The site on this class I SAM-dependent methyltransferase from Streptomyces poses a problem in two kinds of chemistry. An exposed strand edge offers backbone groups that need hydrogen-bond partners, while the helix and loops beside it present largely nonpolar surfaces. The starting design, a 68-residue minibinder, pairs its first strand with that edge and sets a helix and a second strand against the flanks. All structures and outcomes here reflect how a prediction model sees the interface, and none comes from an experiment.

Target sequence: MPAEDTNTRAWQIYGQRQLARSYTPPIPDQLGWTPWEGIGPGAEVLGDIAGRRVLDIGSGAGHHAVHLVQAHGVRVTGIELSPTQHERAVSAHADVDGLEFVQADVAKYLAGAEPFDAAYAIGTLAFIDPHRSLPALRDGLRPGAPISFPYFGFGEQMGSHQR

Starting binder: MRRLYAFVVTIDFEKEELFFNPISEEEPDLDELYAILNEIAAMTKDALGLEEPPKIGSVKFKTEEDDQ

The two are predicted to dock like this:
């Protein structure tokens, strides 16, 4: 639990800082799974998504969703519980075809929605309560659809020995 | 200074499998890797009420990411 608690706390602190920022992030060239340089996979982890429905969990300012719509030709629904972040996304990106933003609790939304073909969560705390979120995702994604999210770990200090 | 590493984790609910893609410049050693894999597998098993933990489908290390 200590390593899990540390990862959860780091993610929470980072996520709150991102949600508190007031300006609109630029549209990225690929999915930005972390707050620093865009290292890692692009949309390929979501499978074959061209022309399909993708769920952005905790969509915040919406910039990742815009990237997917424009670069990969997918339909994206961005779910955001925060009214402030939802308003940010709508104000910035209301004119993007293939993109919608919904202010909702993702588990409640999924219970009533048509199945999605893939989902991702970036900078979100959606998995703080996995007993609620994971069953909702299992039931709200079509069979075989992926859900992708970042997870952090910390190693021992290099060259250090425990005392 | 602690080493920070990160993965994109992908869950396939139908196959009950996990996939991992590195997304940090630092890489875990094997013990650290297995700890993260097992932590997420246990979380997924418990949250979904599975009888067995999900299988580890693949782990792709960043330094060899364009092979294949």
């Amino acid at each position: 639990m200590p390593a899990e608690d540390t990862n959860t706390r780091a993610w929470q602190i980072y996520g709150q800082r991102q949600l508190a920022r007031s300006y609109t992030p630029p549209i990225p060239d690929q999915l930005g799974w972390t707050p620093w340089e865009g290292i890692g996979p692009g949309a390929e982890v979501l499978g074959d998504i061209a022309g399909r429905r993708v769920l952005d969990i905790g969509s915040g300012a919406g910039h990742h969703a815009v990237h997917l719509v424009q670069a990969h030709g997918v339909r994206v629904t961005g779910i955001e519980l925060s009214p402030t972040q939802h308003e940010r996304a709508v104000s910035a990106h209301a004119d993007v075809d293939g993109l919608e933003f919904v202010q909702a609790d993702v588990a409640k939304y999924l219970a009533g929605a048509e199945p999605f073909d893939a989902a991702y969560a970036i900078g979100t705390l959606a998995f703080i309560d996995p007993h609620r979120s994971l069953p909702a995702l299992r039931d709200g994604l079509r069979p075989g659809a992926p859900i992708s999210f970042p997870y952090f770990g910390f190693g021992e200090q290099m060259g250090s020995h425990q005392r | 200074m602690r080493r920070l590493y990160a993965f994109v984790v992908t869950i396939d609910f139908e196959k009950e499998e996990l996939f991992f893609n590195p997304i940090s410049e630092e890489e875990p050693d094997l013990d650290e890797l297995y700890a993260i894999l097992n932590e997420i597998a246990a979380m997924t098993k418990d949250a979904l009420g599975l009888e067995e933990p999900p299988k580890i489908g693949s782990v792709k290390f960043k330094t060899e990411e364009d092979d294949q």

Each variant is compared with the parent sequence, meaning the best design up to that point.

## D12N and F13M

Two mutations in the loop after the binder's first strand, D12N and F13M, leave predicted affinity about the same. Met13 keeps the phenylalanine's contacts with target Leu134, Arg138 and Ile147 but loses Leu137 and Leu141, while Asn12 settles closer to target Gly144. A flexible nonpolar chain seems able to stand in for the ring, at least alongside Asn12. Neither mutation is kept.

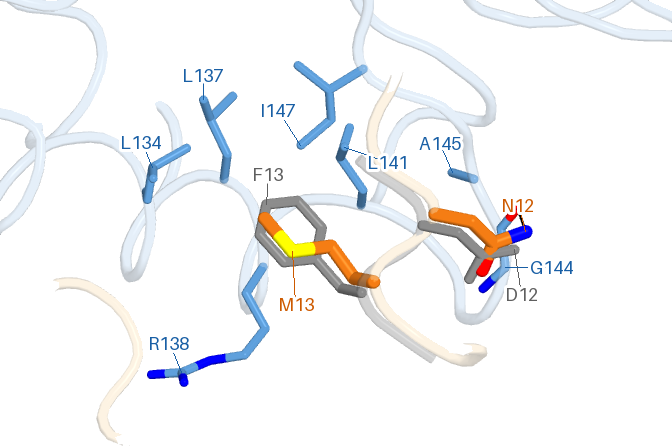
F13M and D12N near target Leu134, Arg138, Gly144 and Ile147, with old side chains in gray, new ones in orange and target residues in blue. Here and below, any dashes link polar atoms that lie close in one sampled model; the text follows the consensus of the predictions, so the two can differ.

## T10H and M43I

Predicted affinity falls with T10H in the first strand and M43I in the helix. His10 retains the hydrogen bond to target Ser148 but packs against Val45 in place of Pro146. Ile43 stays on target Pro130 and adds Glu4 and Phe127. The extra contacts do not explain the loss. One possible cause is that β-branched residues favor strands over helices, and this pair removes one from a strand and puts one in a helix. The parent sequence stays.

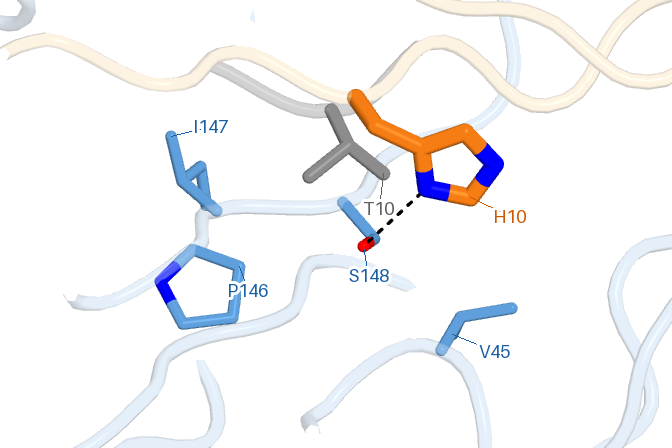
T10H beside target Val45, Pro146, Ile147 and Ser148.

## E64V

The E64V variant, altered in the binder's C-terminal loop, ranks level with the parent sequence. Neither glutamate nor valine makes a lasting contact with the target, so trading a charge for a small nonpolar group has little to act on in this model. The mutation is set aside.

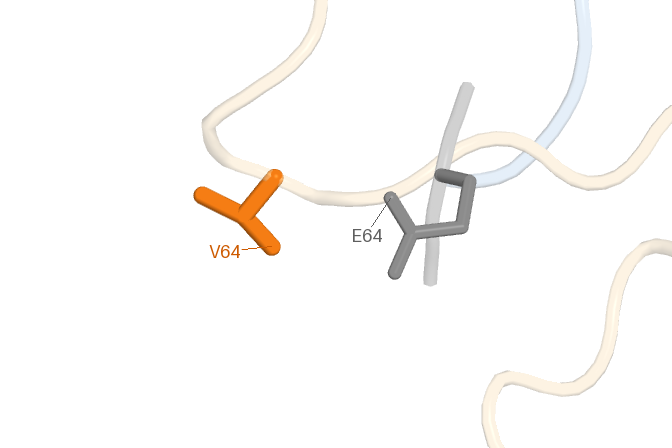
E64V, with the old binder laid onto the new pose and no target residue near enough to draw.

## I11Y

I11Y, in the first strand, is expected to reduce affinity sharply. Binder Ile11 pairs its backbone with target Ile147 and packs its side chain against Ile147 and Phe149. The variant cannot be placed reliably on the target, so its contacts are unknown. Tyrosine is probably too long and polar for this space, and could disturb the strand pairing as well. Ile11 is retained.

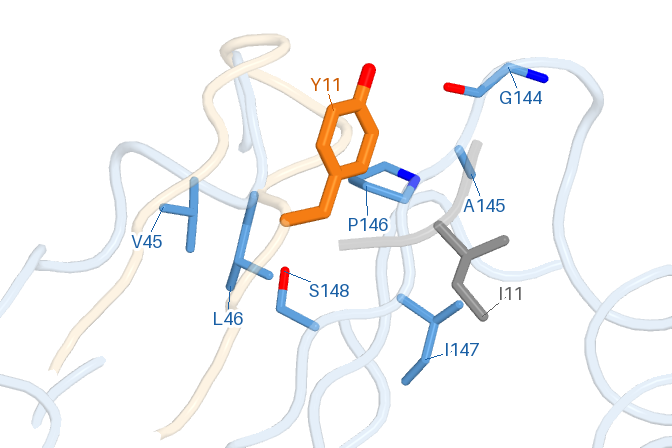
I11Y laid onto the earlier design's pose, near target Val45, Leu46, Pro146 and Ile147.

## N21F

Placing N21F in the second strand makes little difference to predicted affinity. Asn21 rests on target Pro41, and the phenylalanine covers Gly40 too. Extra nonpolar coverage from this position apparently adds little, and the mutation is not carried forward.

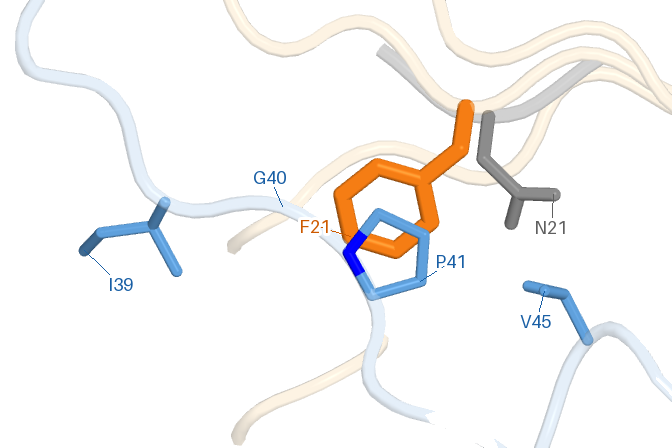
N21F next to target Ile39, Gly40, Pro41 and Val45.

## E14H

With E14H, in the loop following the first strand, predicted affinity holds steady. Glu14 lies against target Pro143 and Gly144 and hydrogen-bonds to the Gly144 backbone, whereas histidine only grazes the two. That bond may be worth little because water can replace it. The parent sequence is unchanged.

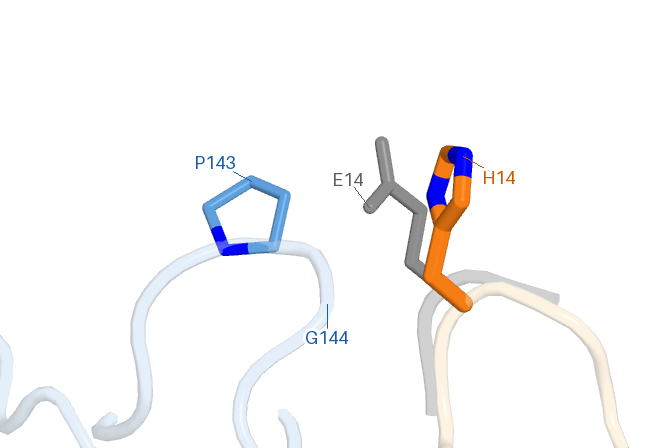
E14H beside target Pro143 and Gly144.

## G57A

The loop mutation G57A is expected to enhance affinity. Contacts do not account for this, since neither residue steadily touches the target. Alanine allows fewer backbone conformations than glycine and may help the binder hold its shape. G57A enters the parent sequence.

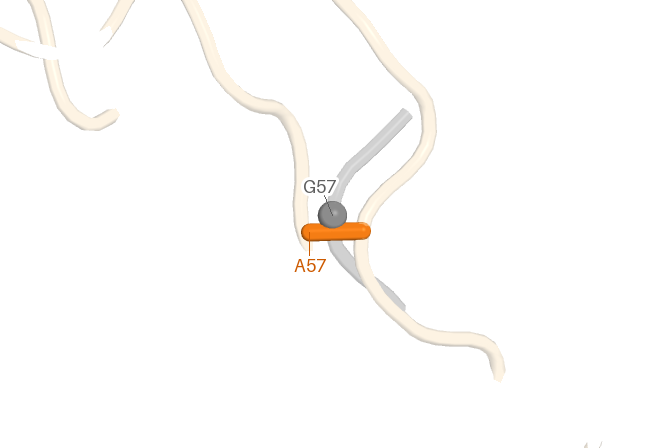
G57A, with no target residue close enough to be shown.

## M1T and F7I

Combining M1T at the N-terminus with F7I in the first strand brings a predicted gain. Ile7 makes the same backbone hydrogen bond to target Tyr151 as Phe7, and Thr1, like Met1, only brushes target Gln157. Elsewhere, binder Leu4 loses target Phe152, and binder Asp46 loses its hydrogen bond to target His131, so the contacts offer no explanation. Isoleucine's preference for strands may help, but the two effects cannot be separated. Both mutations are carried forward.

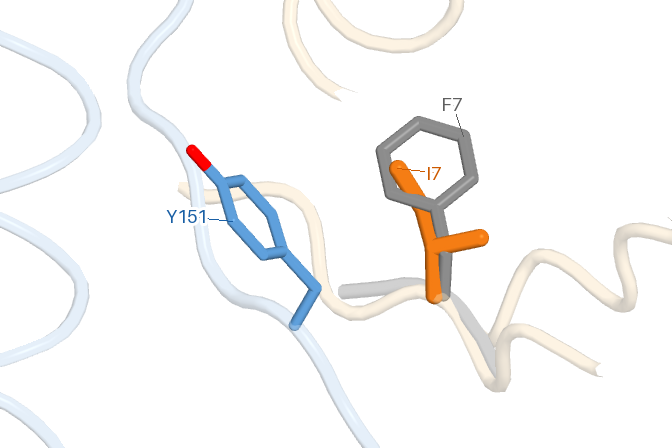
F7I alongside target Tyr151.

## E64V and D67Y

When E64V and D67Y are made together in the C-terminal loop, predicted affinity rises. Neither acidic residue has a steady partner, but Val64 packs against target Trp36 and Ile39, and Tyr67 lies over target Ile39, Gly40 and Pro41. Binder Ile23 and Glu25 also come to rest on target Trp36.

The tail appears to gain a nonpolar foothold on this target loop. E64V alone is neutral in an earlier parent sequence, which suggests that Tyr67 is needed, either by itself or in cooperation with valine. Both join the parent sequence.

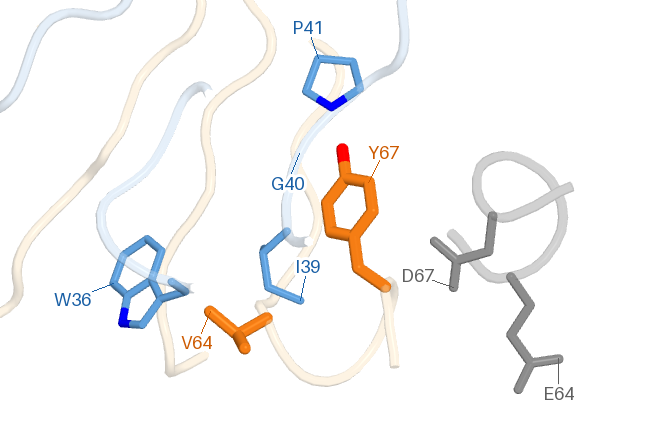
D67Y and E64V near target Trp36, Ile39, Gly40 and Pro41, with the old binder laid onto the new pose.

## V8W and E25W

The variant carrying V8W in the first strand and E25W in a loop ranks worse. Val8 touches target Trp33 and Pro41. Trp8 leaves Pro41 and reaches further into the target, to Val45, Tyr120, Ile122 and Ser148 through Pro150, while binder Asn21 also loses Pro41. Binder position 25 stays on target Trp36. A large ring in the middle of the paired strand may strain the fit despite its added contacts, although either mutation could be responsible. Both are dropped.

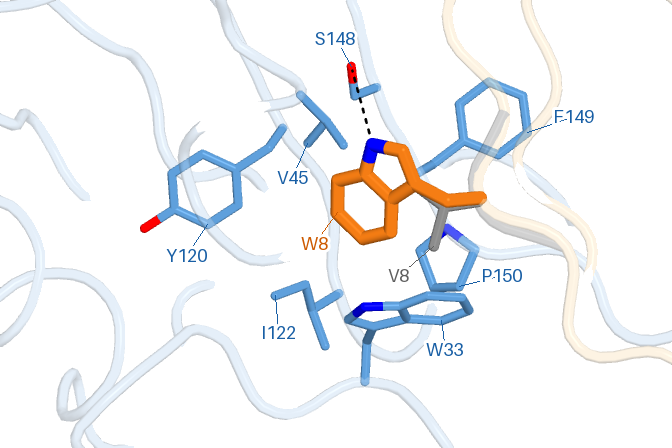
V8W among target Trp33, Val45, Tyr120, Ile122 and Pro150.

## I36Y and L48G

Two helix mutations, I36Y and L48G, produce no clear predicted change. Binder Tyr36 keeps the isoleucine's contacts with target Tyr151 and Gly153, and adds packing on Phe154 and a hydrogen bond to its backbone. Gly48 gives up the leucine's packing on target Leu134, Pro135 and Arg138, making only a backbone hydrogen bond to Arg138. A benefit at one end of the helix may offset a cost at the other. Neither is kept.

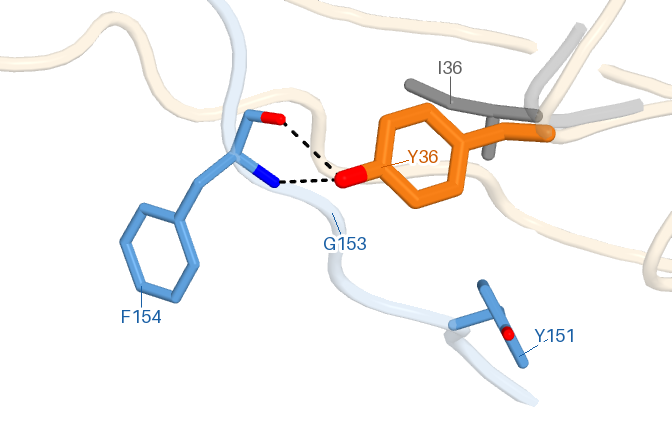
I36Y beside target Tyr151, Gly153 and Phe154.

## I23L and A47S

Predicted affinity is about the same after I23L in the second strand and A47S in the helix. Leu23 extends from target Trp36 to Thr34 and Ile39, while Ser47 keeps target Pro130 and Leu134 but loses His131. Both replacements are close in size to the originals, which may be why they are tolerated. The parent sequence stands.

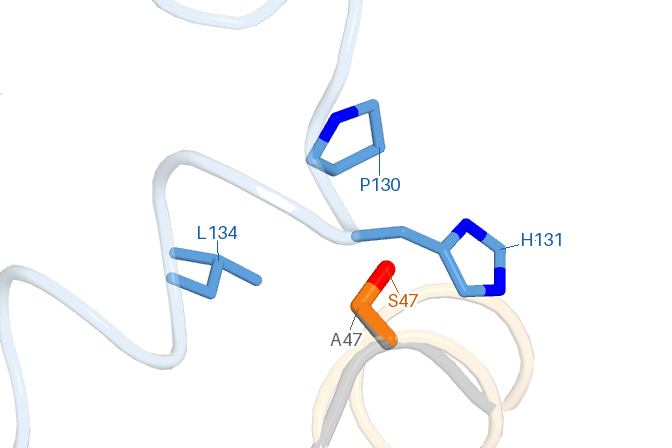
A47S near target Pro130, His131 and Leu134.

## R3F and D46G

Pairing R3F in the N-terminal loop with D46G in the helix leaves the ranking essentially unmoved. Phe3 preserves the backbone hydrogen bond to target Gly155 and adds packing along Gly155, Glu156 and Gln157. Binder position 46 only skims target His131 either way. A ring may gain little from such a polar stretch, and the pair is not adopted.

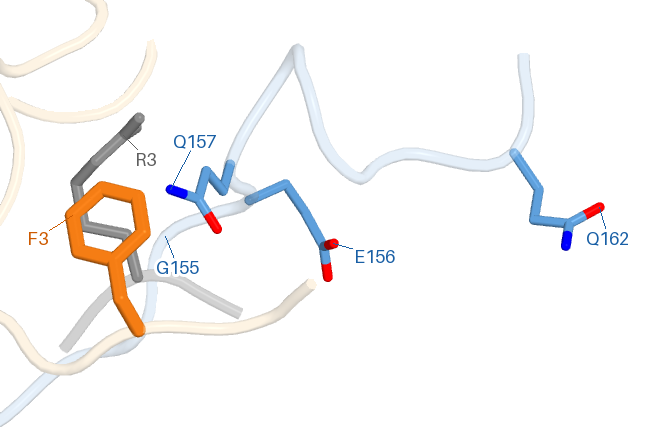
R3F next to target Gly155, Glu156, Gln157 and Gln162.

## Y67L

Y67L, in the C-terminal loop, gives a predicted loss. Leucine still reaches target Ile39 but no longer covers Gly40 and Pro41, and new contacts elsewhere, including a hydrogen bond from binder Glu25 to target Trp36, do not compensate. Flat aromatic rings stack well on glycine backbone and proline, so shape probably matters here beyond nonpolar character. Tyr67 stays.

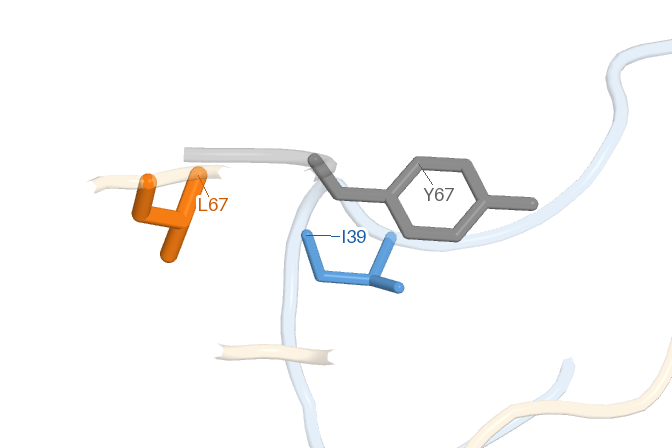
Y67L beside target Ile39, with the old binder laid onto the new pose.

## R2P and I23V

The variant with R2P in the N-terminal loop and I23V in the second strand ranks alongside the parent sequence. Pro2 rests on target Phe154 as arginine does, and Val23 maintains the contact with target Trp36. Smaller side chains seem sufficient at both places, but neither is carried forward.

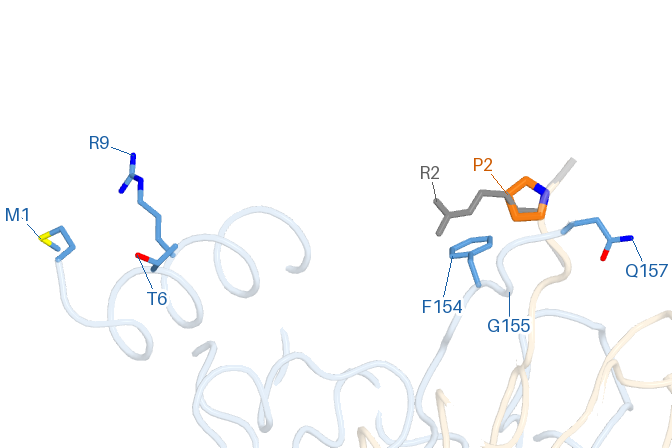
R2P near target Phe154, Gly155 and Gln157.

## R3T

On its own, R3T is expected to have little effect on affinity. Threonine makes the same backbone hydrogen bond to target Gly155 as arginine. This loop position evidently works through its main chain, consistent with its tolerance of phenylalanine. Arg3 remains.

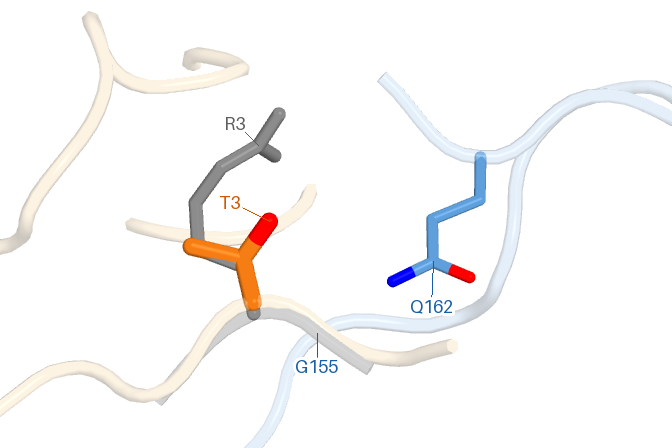
R3T beside target Gly155 and Gln162.

## R3T and L48Q

Making R3T together with the helix mutation L48Q yields neither a predicted gain nor a loss. Thr3 again holds target Gly155. Gln48 loses the leucine's contacts with target Leu134 and Pro135 but packs against Arg138 and hydrogen-bonds to it, while binder Thr44 picks up Leu134. These interactions may replace the lost packing. The pair is not kept.

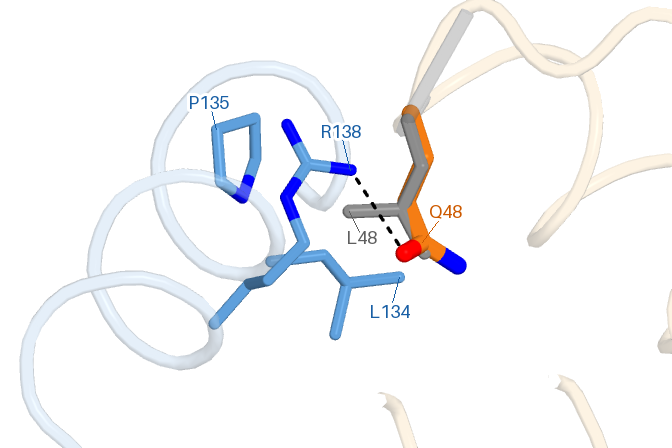
L48Q near target Leu134, Pro135 and Arg138.

## I7M and E39G

Predicted affinity barely moves with I7M in the first strand and E39G in the helix. Met7 retains the backbone hydrogen bond to target Tyr151 and adds side-chain packing on it, while binder position 39 has no steady contact before or after. The packing may be unimportant, or offset by glycine loosening the helix. The parent sequence is retained.

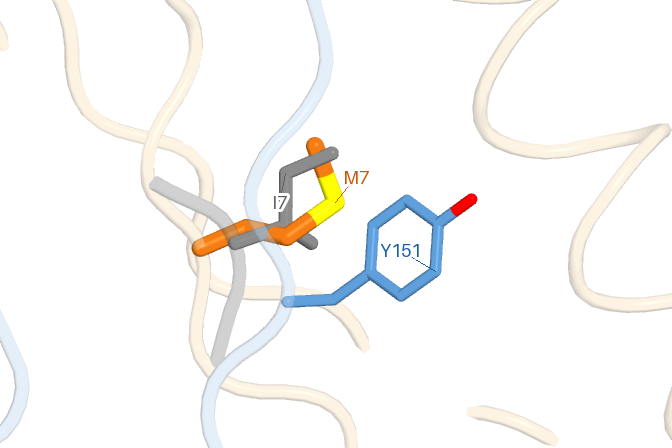
I7M alongside target Tyr151.

## The resulting design

The best design overall carries M1T, F7I, G57A, E64V and D67Y. It ranks far better than the start, and its interface is predicted with confidence.

Final binder: TRRLYAIVVTIDFEKEELFFNPISEEEPDLDELYAILNEIAAMTKDALGLEEPPKIASVKFKTVEDYQ

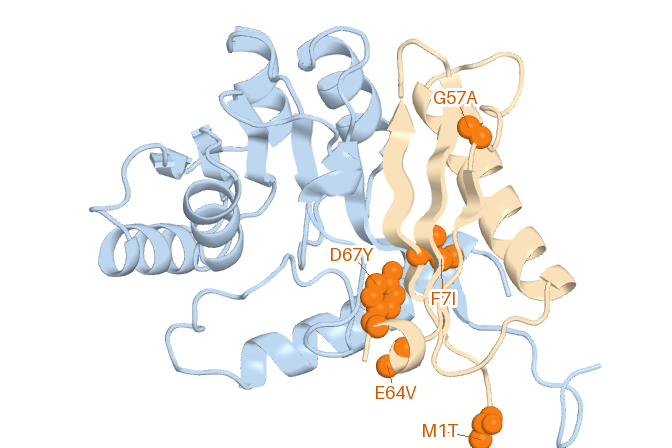
The whole final complex, with the target in pale blue, the binder in pale orange and side chains that differ from the start as orange spheres.

## What this target wants from a binder

The predictions favor a binder strand whose positions 3, 5, 7, 9 and 11 pair through their backbones with target Gly155, Gly153, Tyr151, Phe149 and Ile147. Binder position 11 is best left a compact nonpolar residue such as isoleucine, since tyrosine there causes the largest predicted loss. The best design also has Ile7, Val8 and Thr10. Tryptophan at 8 and histidine at 10 deserve caution, although each appears only with a second mutation.

On one flank, binder Phe13 and the helix cover the target surface from Pro130 to Leu141, and the models tolerate several replacements at binder positions 13, 47 and 48. On the other, they favor an aromatic residue at binder position 67 over target Gly40 and Pro41, accompanied by Val64 against target Trp36 and Ile39. Leucine at 67 ranks worse. Away from the interface, alanine is preferred to glycine at binder position 57.

Binder positions 2, 3, 14, 21 and 23 accept the substitutions tried with little predicted effect. Additional contacts alone do not ensure a better ranking, so the predictions favor preserving the strand pairing and matching side-chain shape to the surface over simply adding bulk.